A tyrosine on a β-strand is the landmark of this site on FabZ, the 3-hydroxyacyl-[acyl-carrier-protein] dehydratase from Bacillota. A 65-residue minibinder lays its own short strand beside it, while the binder's two helices cover a neighboring surface of glycines and isoleucines. Every structure and outcome here reflects a computed view of the interface, and none is a laboratory measurement.

Target sequence: MSVLSTTEIMAIIPHRYPMLMLDTVEELIPGEKAVALKNISVNEEIFQGHFPGNPTFPGALTVEALAQTGAVALLSLPEFKGKTAYFGGIKKARYRQMVRPGDQLRLEVTLDRLRGPIGTGKGTAWIGDKKATTAELTFIIGD

Starting binder: GDDFEIEFDEEVERAFERFERRLERIMERGNSPEAKREFQRAIRQWQAFREEEFDKAMAEALAAQ

Modelled complex:
Amino acid sequence: MSVLSTTEIMAIIPHRYPMLMLDTVEELIPGEKAVALKNISVNEEIFQGHFPGNPTFPGALTVEALAQTGAVALLSLPEFKGKTAYFGGIKKARYRQMVRPGDQLRLEVTLDRLRGPIGTGKGTAWIGDKKATTAELTFIIGD
Amino acid sequence: GDDFEIEFDEEVERAFERFERRLERIMERGNSPEAKREFQRAIRQWQAFREEEFDKAMAEALAAQ
Repeated sequence: MSVLSTTEIMAIIPHRYPMLMLDTVEELIPGEKAVALKNISVNEEIFQGHFPGNPTFPGALTVEALAQTGAVALLSLPEFKGKTAYFGGIKKARYRQMVRPGDQLRLEVTLDRLRGPIGTGKGTAWIGDKKATTAELTFIIGD
Repeated sequence: GDDFEIEFDEEVERAFERFERRLERIMERGNSPEAKREFQRAIRQWQAFREEEFDKAMAEALAAQ
């Protein structure tokens, strides 16, 4: 019952294996909000080194997944078709719990208004009903 | 244990303000190939700066635990 399949996401953002983090989009309000899913699987290459004997999904990749979720919301606007959404970083982030194989991240991003080429938003990554990560995100829209 | 926060200082906020003004000036010059290259260069330089600052902040937050 996804709003966007993986291949539909690929039509909106340029990310591909191994950097594409989003499996599906469950909710999309163009320019305002997106909710995406990422399943954390034991066979992801990152777990070979992070960390041996203790697989842990890096917090930076959770933030990357939130950024891609926000990019879907932004680039779904018709006026931004053909544009690129660059990730401009975070203003702050809170890491509340570890992310491990078997978890499903629900990635929720809400967007503020644009200021010129710069957008901001707030992201939350959930595992069930608990927050794993929150972040304040910056985006840059360009050609 | 696992609960920590990352925040950036005023120096990073001032750097963002300078970056924002730089982008505005480039956009005022129109859509020439040179302006587009300058826009992308500005973004790449900002991203590199932010990545370095994020790595420092993450290392400091983890060391404080």

Each step mutates the template, meaning the best design so far, and is judged against it.

## Step 1: Q47K

With the starting design as the baseline, Q47K lowers predicted affinity for the target. Binder Q47, in the second helix, hydrogen bonds to the backbone of target F87. With lysine, the binder cannot be placed reliably. A neutral amide probably suits this backbone better than a longer, charged side chain. The template keeps Q47.

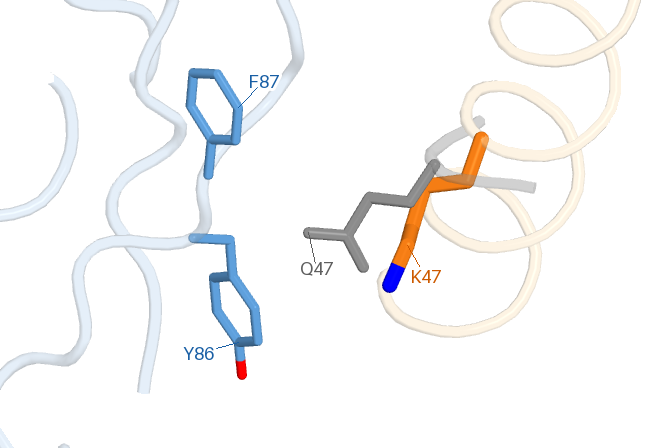
Q47K near target Y86 and F87, with the old side chain gray, the new one orange and target residues blue. Each close-up shows one of several predicted models, with close polar atoms joined by dashes; a bond that most other predictions lack is treated as absent in the text.

## Step 2: D2E

The computed verdict on D2E is essentially unchanged binding. Binder D2, in the N-terminal loop, rests against target M98, and glutamate does the same. Lengthening the acid seems to offer little to a nonpolar neighbor, so the template stays as it is.

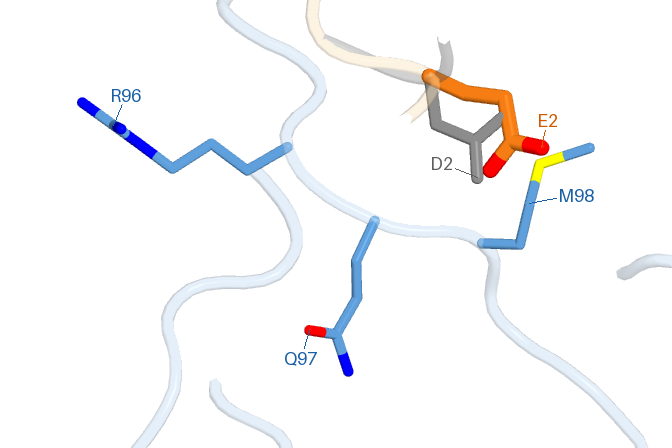
D2E beside target R96, Q97 and M98.

## Step 3: Q40R

Here Q40R is examined. Predicted binding is enhanced by it. Binder position 40, in the second helix, only grazes target Y86, whether as glutamine or arginine. Arginine can interact favorably with aromatic rings, but the contacts do not explain this gain. Q40R enters the template.

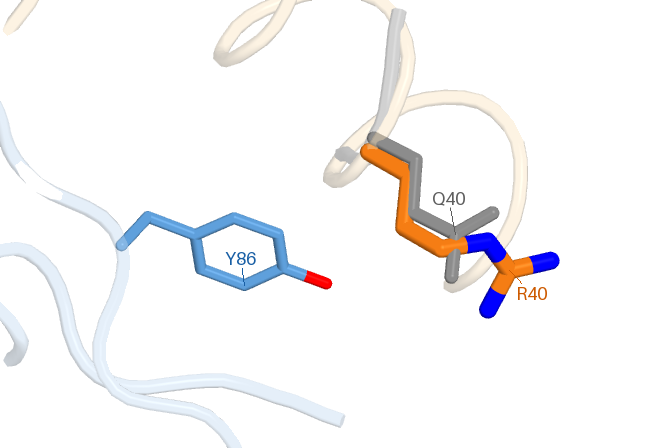
Q40R near target Y86.

## Step 4: F39W

The likely effect of F39W is that binding gets much weaker. Binder F39, in the second helix, lies against target I140 and G142, and the tryptophan variant has no dependable placement. Glycine lets a ring come close to the backbone, which may leave no room for a larger indole. F39 stays.

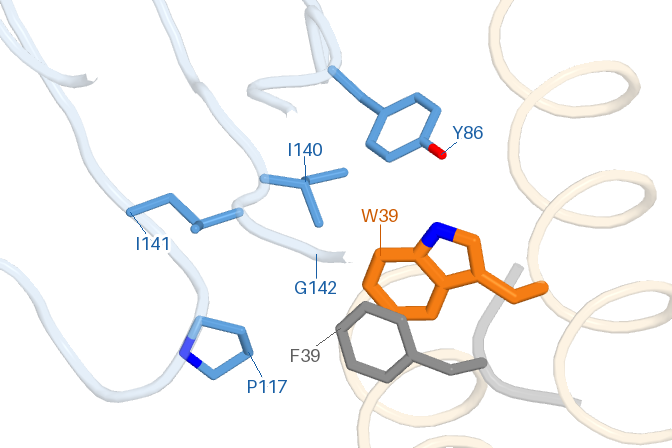
F39W among target Y86, P117, I140, I141 and G142.

## Step 5: E20F and F39V

Relative to the template, E20F with F39V sharply lowers predicted affinity. Binder E20, in the first helix, forms a salt bridge with target R115, while F39 covers target I140 and G142. The variant's binding geometry is uncertain. Losing the charge or shrinking the ring could each be costly, and their effects cannot be separated. Neither mutation is kept.

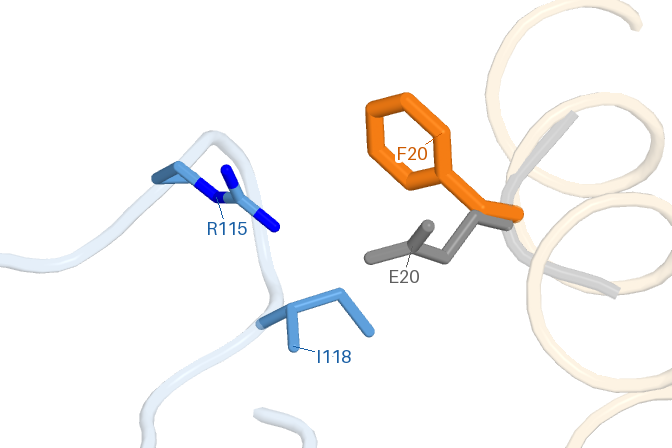
E20F near target R115 and I118, with the variant laid onto the earlier design's pose.

## Step 6: M27F

The computed verdict on M27F is greatly reduced binding. Binder M27, in the first helix, leans on target P117, and phenylalanine leaves the complex without a trustworthy arrangement. Both side chains are hydrophobic, so shape is the probable issue: methionine can bend around a proline where a rigid ring may collide. M27 is retained.

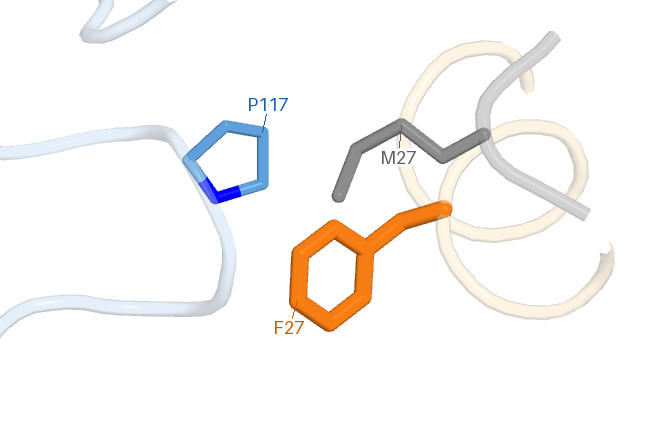
M27F next to target P117.

## Step 7: D2Y

Here D2Y is examined. Predicted binding is greatly enhanced by it. Where binder D2 reaches only target M98, tyrosine spreads across Y95, Q97 and M98. Binder D3 loses its contact with target R96, and binder E5 its salt bridge with target K92, but the broad ring apparently more than compensates. It offers a flat packing surface that neither acid has. D2Y joins the template.

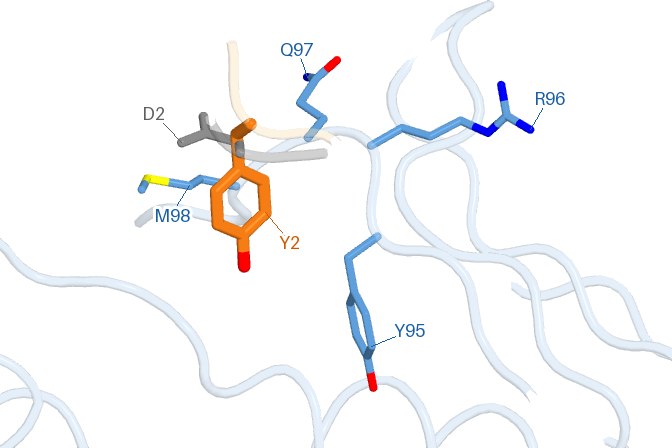
D2Y with target Y95, R96, Q97 and M98.

## Step 8: R50A

The likely effect of R50A is that binding gets neither stronger nor weaker. Binder R50, in the second helix, hydrogen bonds to the backbone of target I90, whereas alanine merely brushes target G88. Elsewhere, binder E5 regains its salt bridge with target K92, and binder F16 meets target K91. These gains may offset the loss, or the exposed hydrogen bond may be worth little. The template keeps R50.

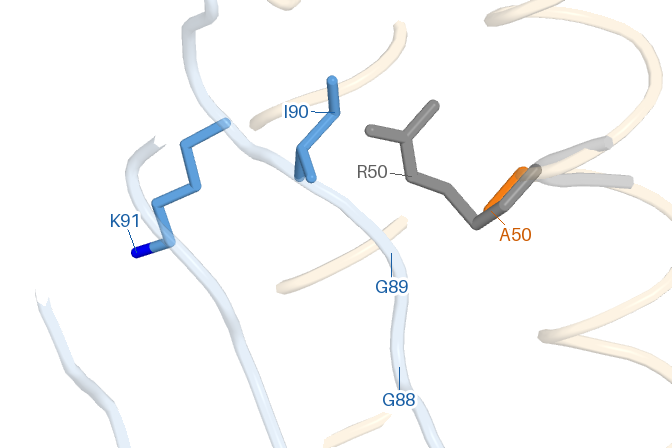
R50A near target G88, G89, I90 and K91.

## Step 9: E7V and I43V

Against the template, E7V with I43V raises predicted affinity. Binder E7, just past the strand, touches target K92, while valine finds no lasting partner. In the second helix, V43 keeps the contacts that I43 makes with target Y86 and I140, and nearby binder F39 now also reaches target I141. The smaller side chain may let the helix settle closer, though neither mutation can be credited alone. Both are carried forward.

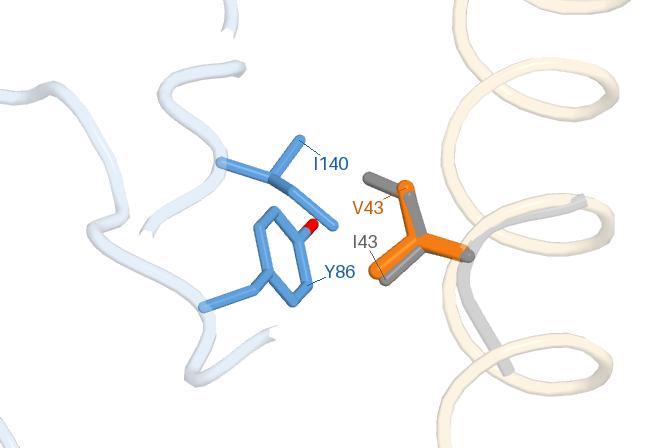
I43V beside target Y86 and I140.

## Step 10: F4Y

The computed verdict on F4Y is much reduced binding. Binder F4, on the strand, pairs backbone to backbone with target Y95 and lies against that residue. Tyrosine preserves both interactions, and binder E5 even gains a salt bridge with target K92, so the contacts do not account for the loss. The added hydroxyl may be costly to bury. F4 stays.

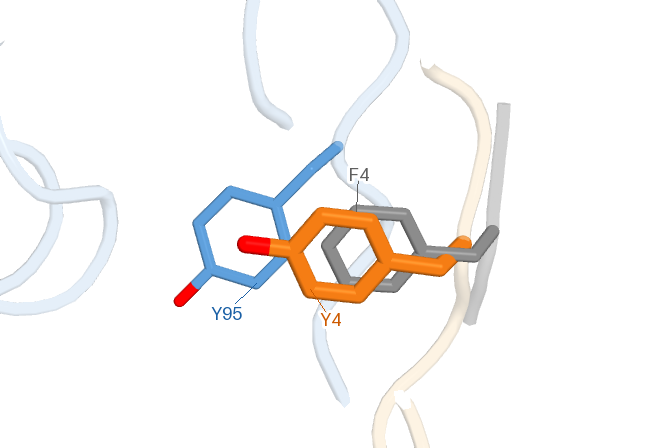
F4Y against target Y95.

## Step 11: Y2L

Here Y2L is examined. Predicted binding is diminished by it. In the current template, binder Y2 covers target Q97 and M98; leucine touches these and Y95 as well. Reaching more neighbors need not mean fitting them better. Together with the aspartate and glutamate results, this suggests that the flat, polar-tipped ring offers something that hydrophobicity alone does not. Y2 remains.

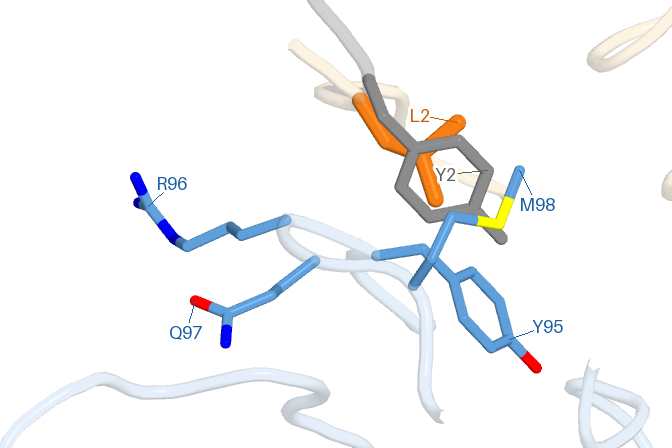
Y2L with target Y95, R96, Q97 and M98.

## Step 12: E24I

The likely effect of E24I is that binding gets far weaker. Binder E24, in the first helix, has no persistent target partner, while isoleucine meets target P117 and I118. These new contacts look favorable and do not explain the result. The branched side chain might disturb how the helix sits, or the acid might help through attraction to nearby target R115. The template keeps E24.

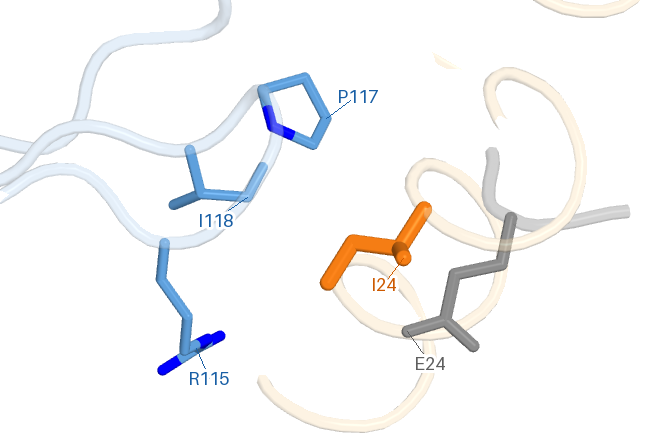
E24I near target R115, P117 and I118.

## Step 13: F8K and E20D

With the template as the baseline, F8K with E20D greatly lowers predicted affinity. Binder F8, in the loop after the strand, nestles against target I90 and K91, while E20 now only skims target I118. No reliable placement emerges for the variant. Replacing a ring with a positive charge beside a target lysine is a plausible cause, but the shorter acid may contribute. Both mutations are dropped.

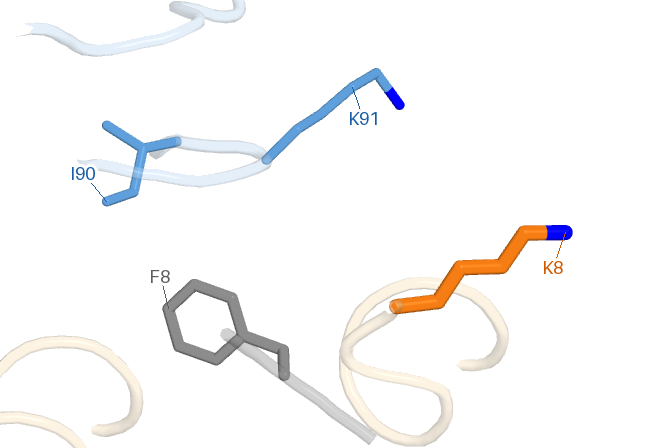
F8K near target I90 and K91, with the variant laid onto the earlier design's pose.

## Step 14: F4Y and F8L

The computed verdict on F4Y with F8L is greatly reduced binding. Binder Y4 again keeps the interactions with target Y95. L8 gives up the ring's packing against target I90 and K91 and makes a backbone hydrogen bond with K91. Binder V7 and R50 gain contacts with target K92 and G89, respectively, while binder W46 stops lying against target G88 and binder F54 leaves target A60. F4Y alone already brings a large predicted loss, so leucine's share is unclear. The template is unchanged.

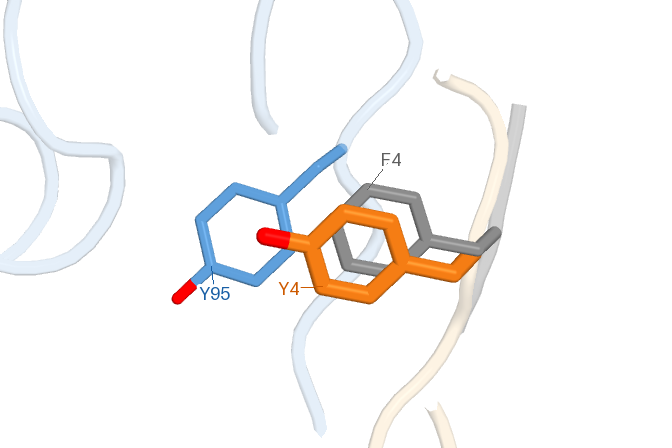
F4Y beside target Y95.

## Step 15: W46Y

Here W46Y is examined. Predicted binding is diminished by it. Binder W46, in the second helix, lies over target G88 and hydrogen bonds to its backbone. Tyrosine loses both interactions and touches target I140 instead.

The rest of the interface shifts too. Binder F16, F19 and F54 lose target T138, I140 and A60, respectively. Binder E20 and L23 gain target I118 and I140, and binder E24 forms a salt bridge with target R115. The indole, with its broad face and NH donor, seems to hold the helices in position. W46 stays.

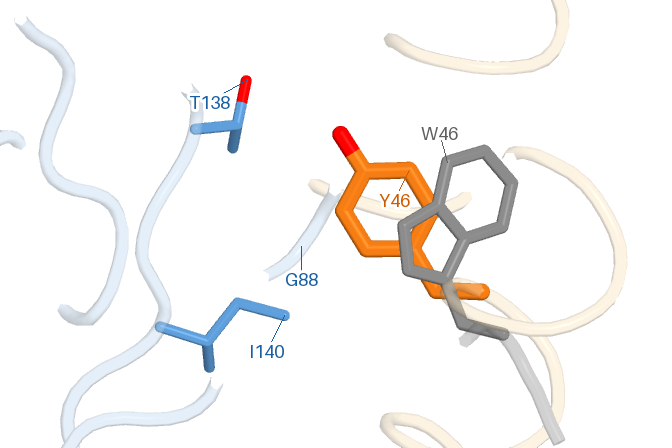
W46Y among target G88, T138 and I140.

## Step 16: R44V

The likely effect of R44V is that binding gets weaker. Binder R44, in the second helix, makes only glancing contact with target Y86, and valine makes none consistently. So small a change explains little. Valine's poorer helix propensity or the lost positive charge may matter at this peripheral position. R44 is retained.

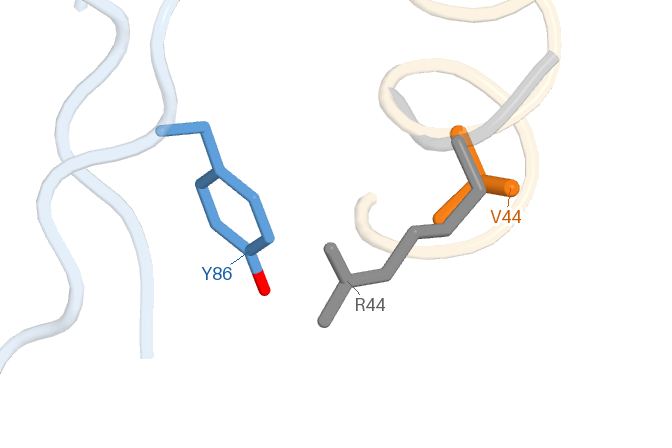
R44V near target Y86.

## Step 17: F54H

Compared with the template, F54H sharply lowers predicted affinity. Binder F54, in the second helix, sits against target A60 and I90, and so does histidine. Elsewhere, binder D3 gains target R96 and binder F39 loses target I141. The probable cost is placing a smaller, polar ring against nonpolar side chains that cannot satisfy its nitrogens. The template keeps F54.

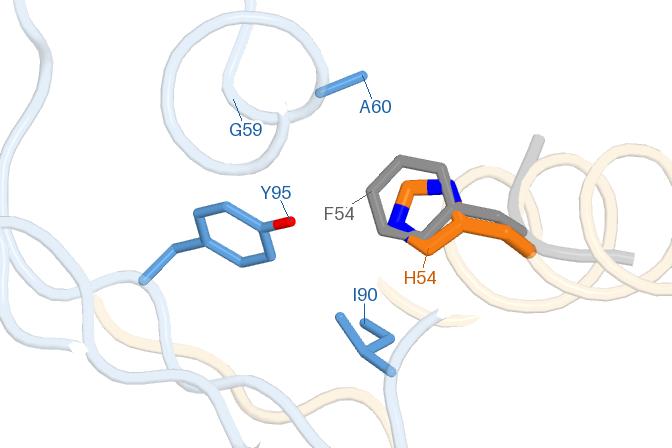
F54H among target G59, A60, I90 and Y95.

## What the target wants

The best design is the template from step 9, carrying D2Y, E7V, Q40R and I43V. It is predicted to bind far better than the start, with a confidently modelled interface.

Final binder: GYDFEIVFDEEVERAFERFERRLERIMERGNSPEAKREFRRAVRQWQAFREEEFDKAMAEALAAQ

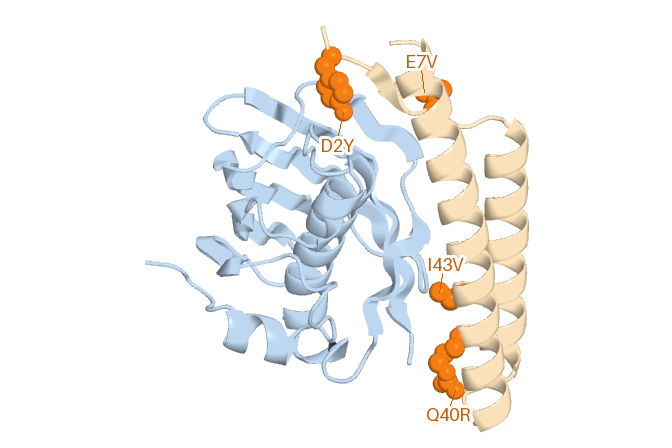
The whole final complex, with the target pale blue, the binder pale orange and side chains that differ from the start as orange spheres.

The predictions favor a binder strand that pairs with target Y95 and A93 through F4 and I6, with D3 forming a salt bridge to target R94. Just before the strand, tyrosine is the best residue tried at binder position 2, covering target Q97 and M98. After it, F8 lies against target I90 and K91, although its contribution is never isolated.

On the binder's helices, the predictions favor closely fitted nonpolar side chains: flexible M27 at target P117, F39 over target I140 to G142, and F54 at target A60 and I90. Valine serves at position 43, at least alongside V7. Binder W46 and Q47 supply hydrogen bonds to the backbone of target G88 and F87, whereas R50 appears replaceable. Arginine is preferred at 40 and 44, near target Y86, for reasons the contacts leave open.

The changes to avoid, by these predictions, are larger or stiffer side chains at binder positions 27 and 39, polar rings at 4 and 54, tyrosine at 46, lysine at 47 and isoleucine at 24. An added contact is not enough to justify a mutation, because the modelled interface depends on each side chain's shape and polarity suiting the surface it meets.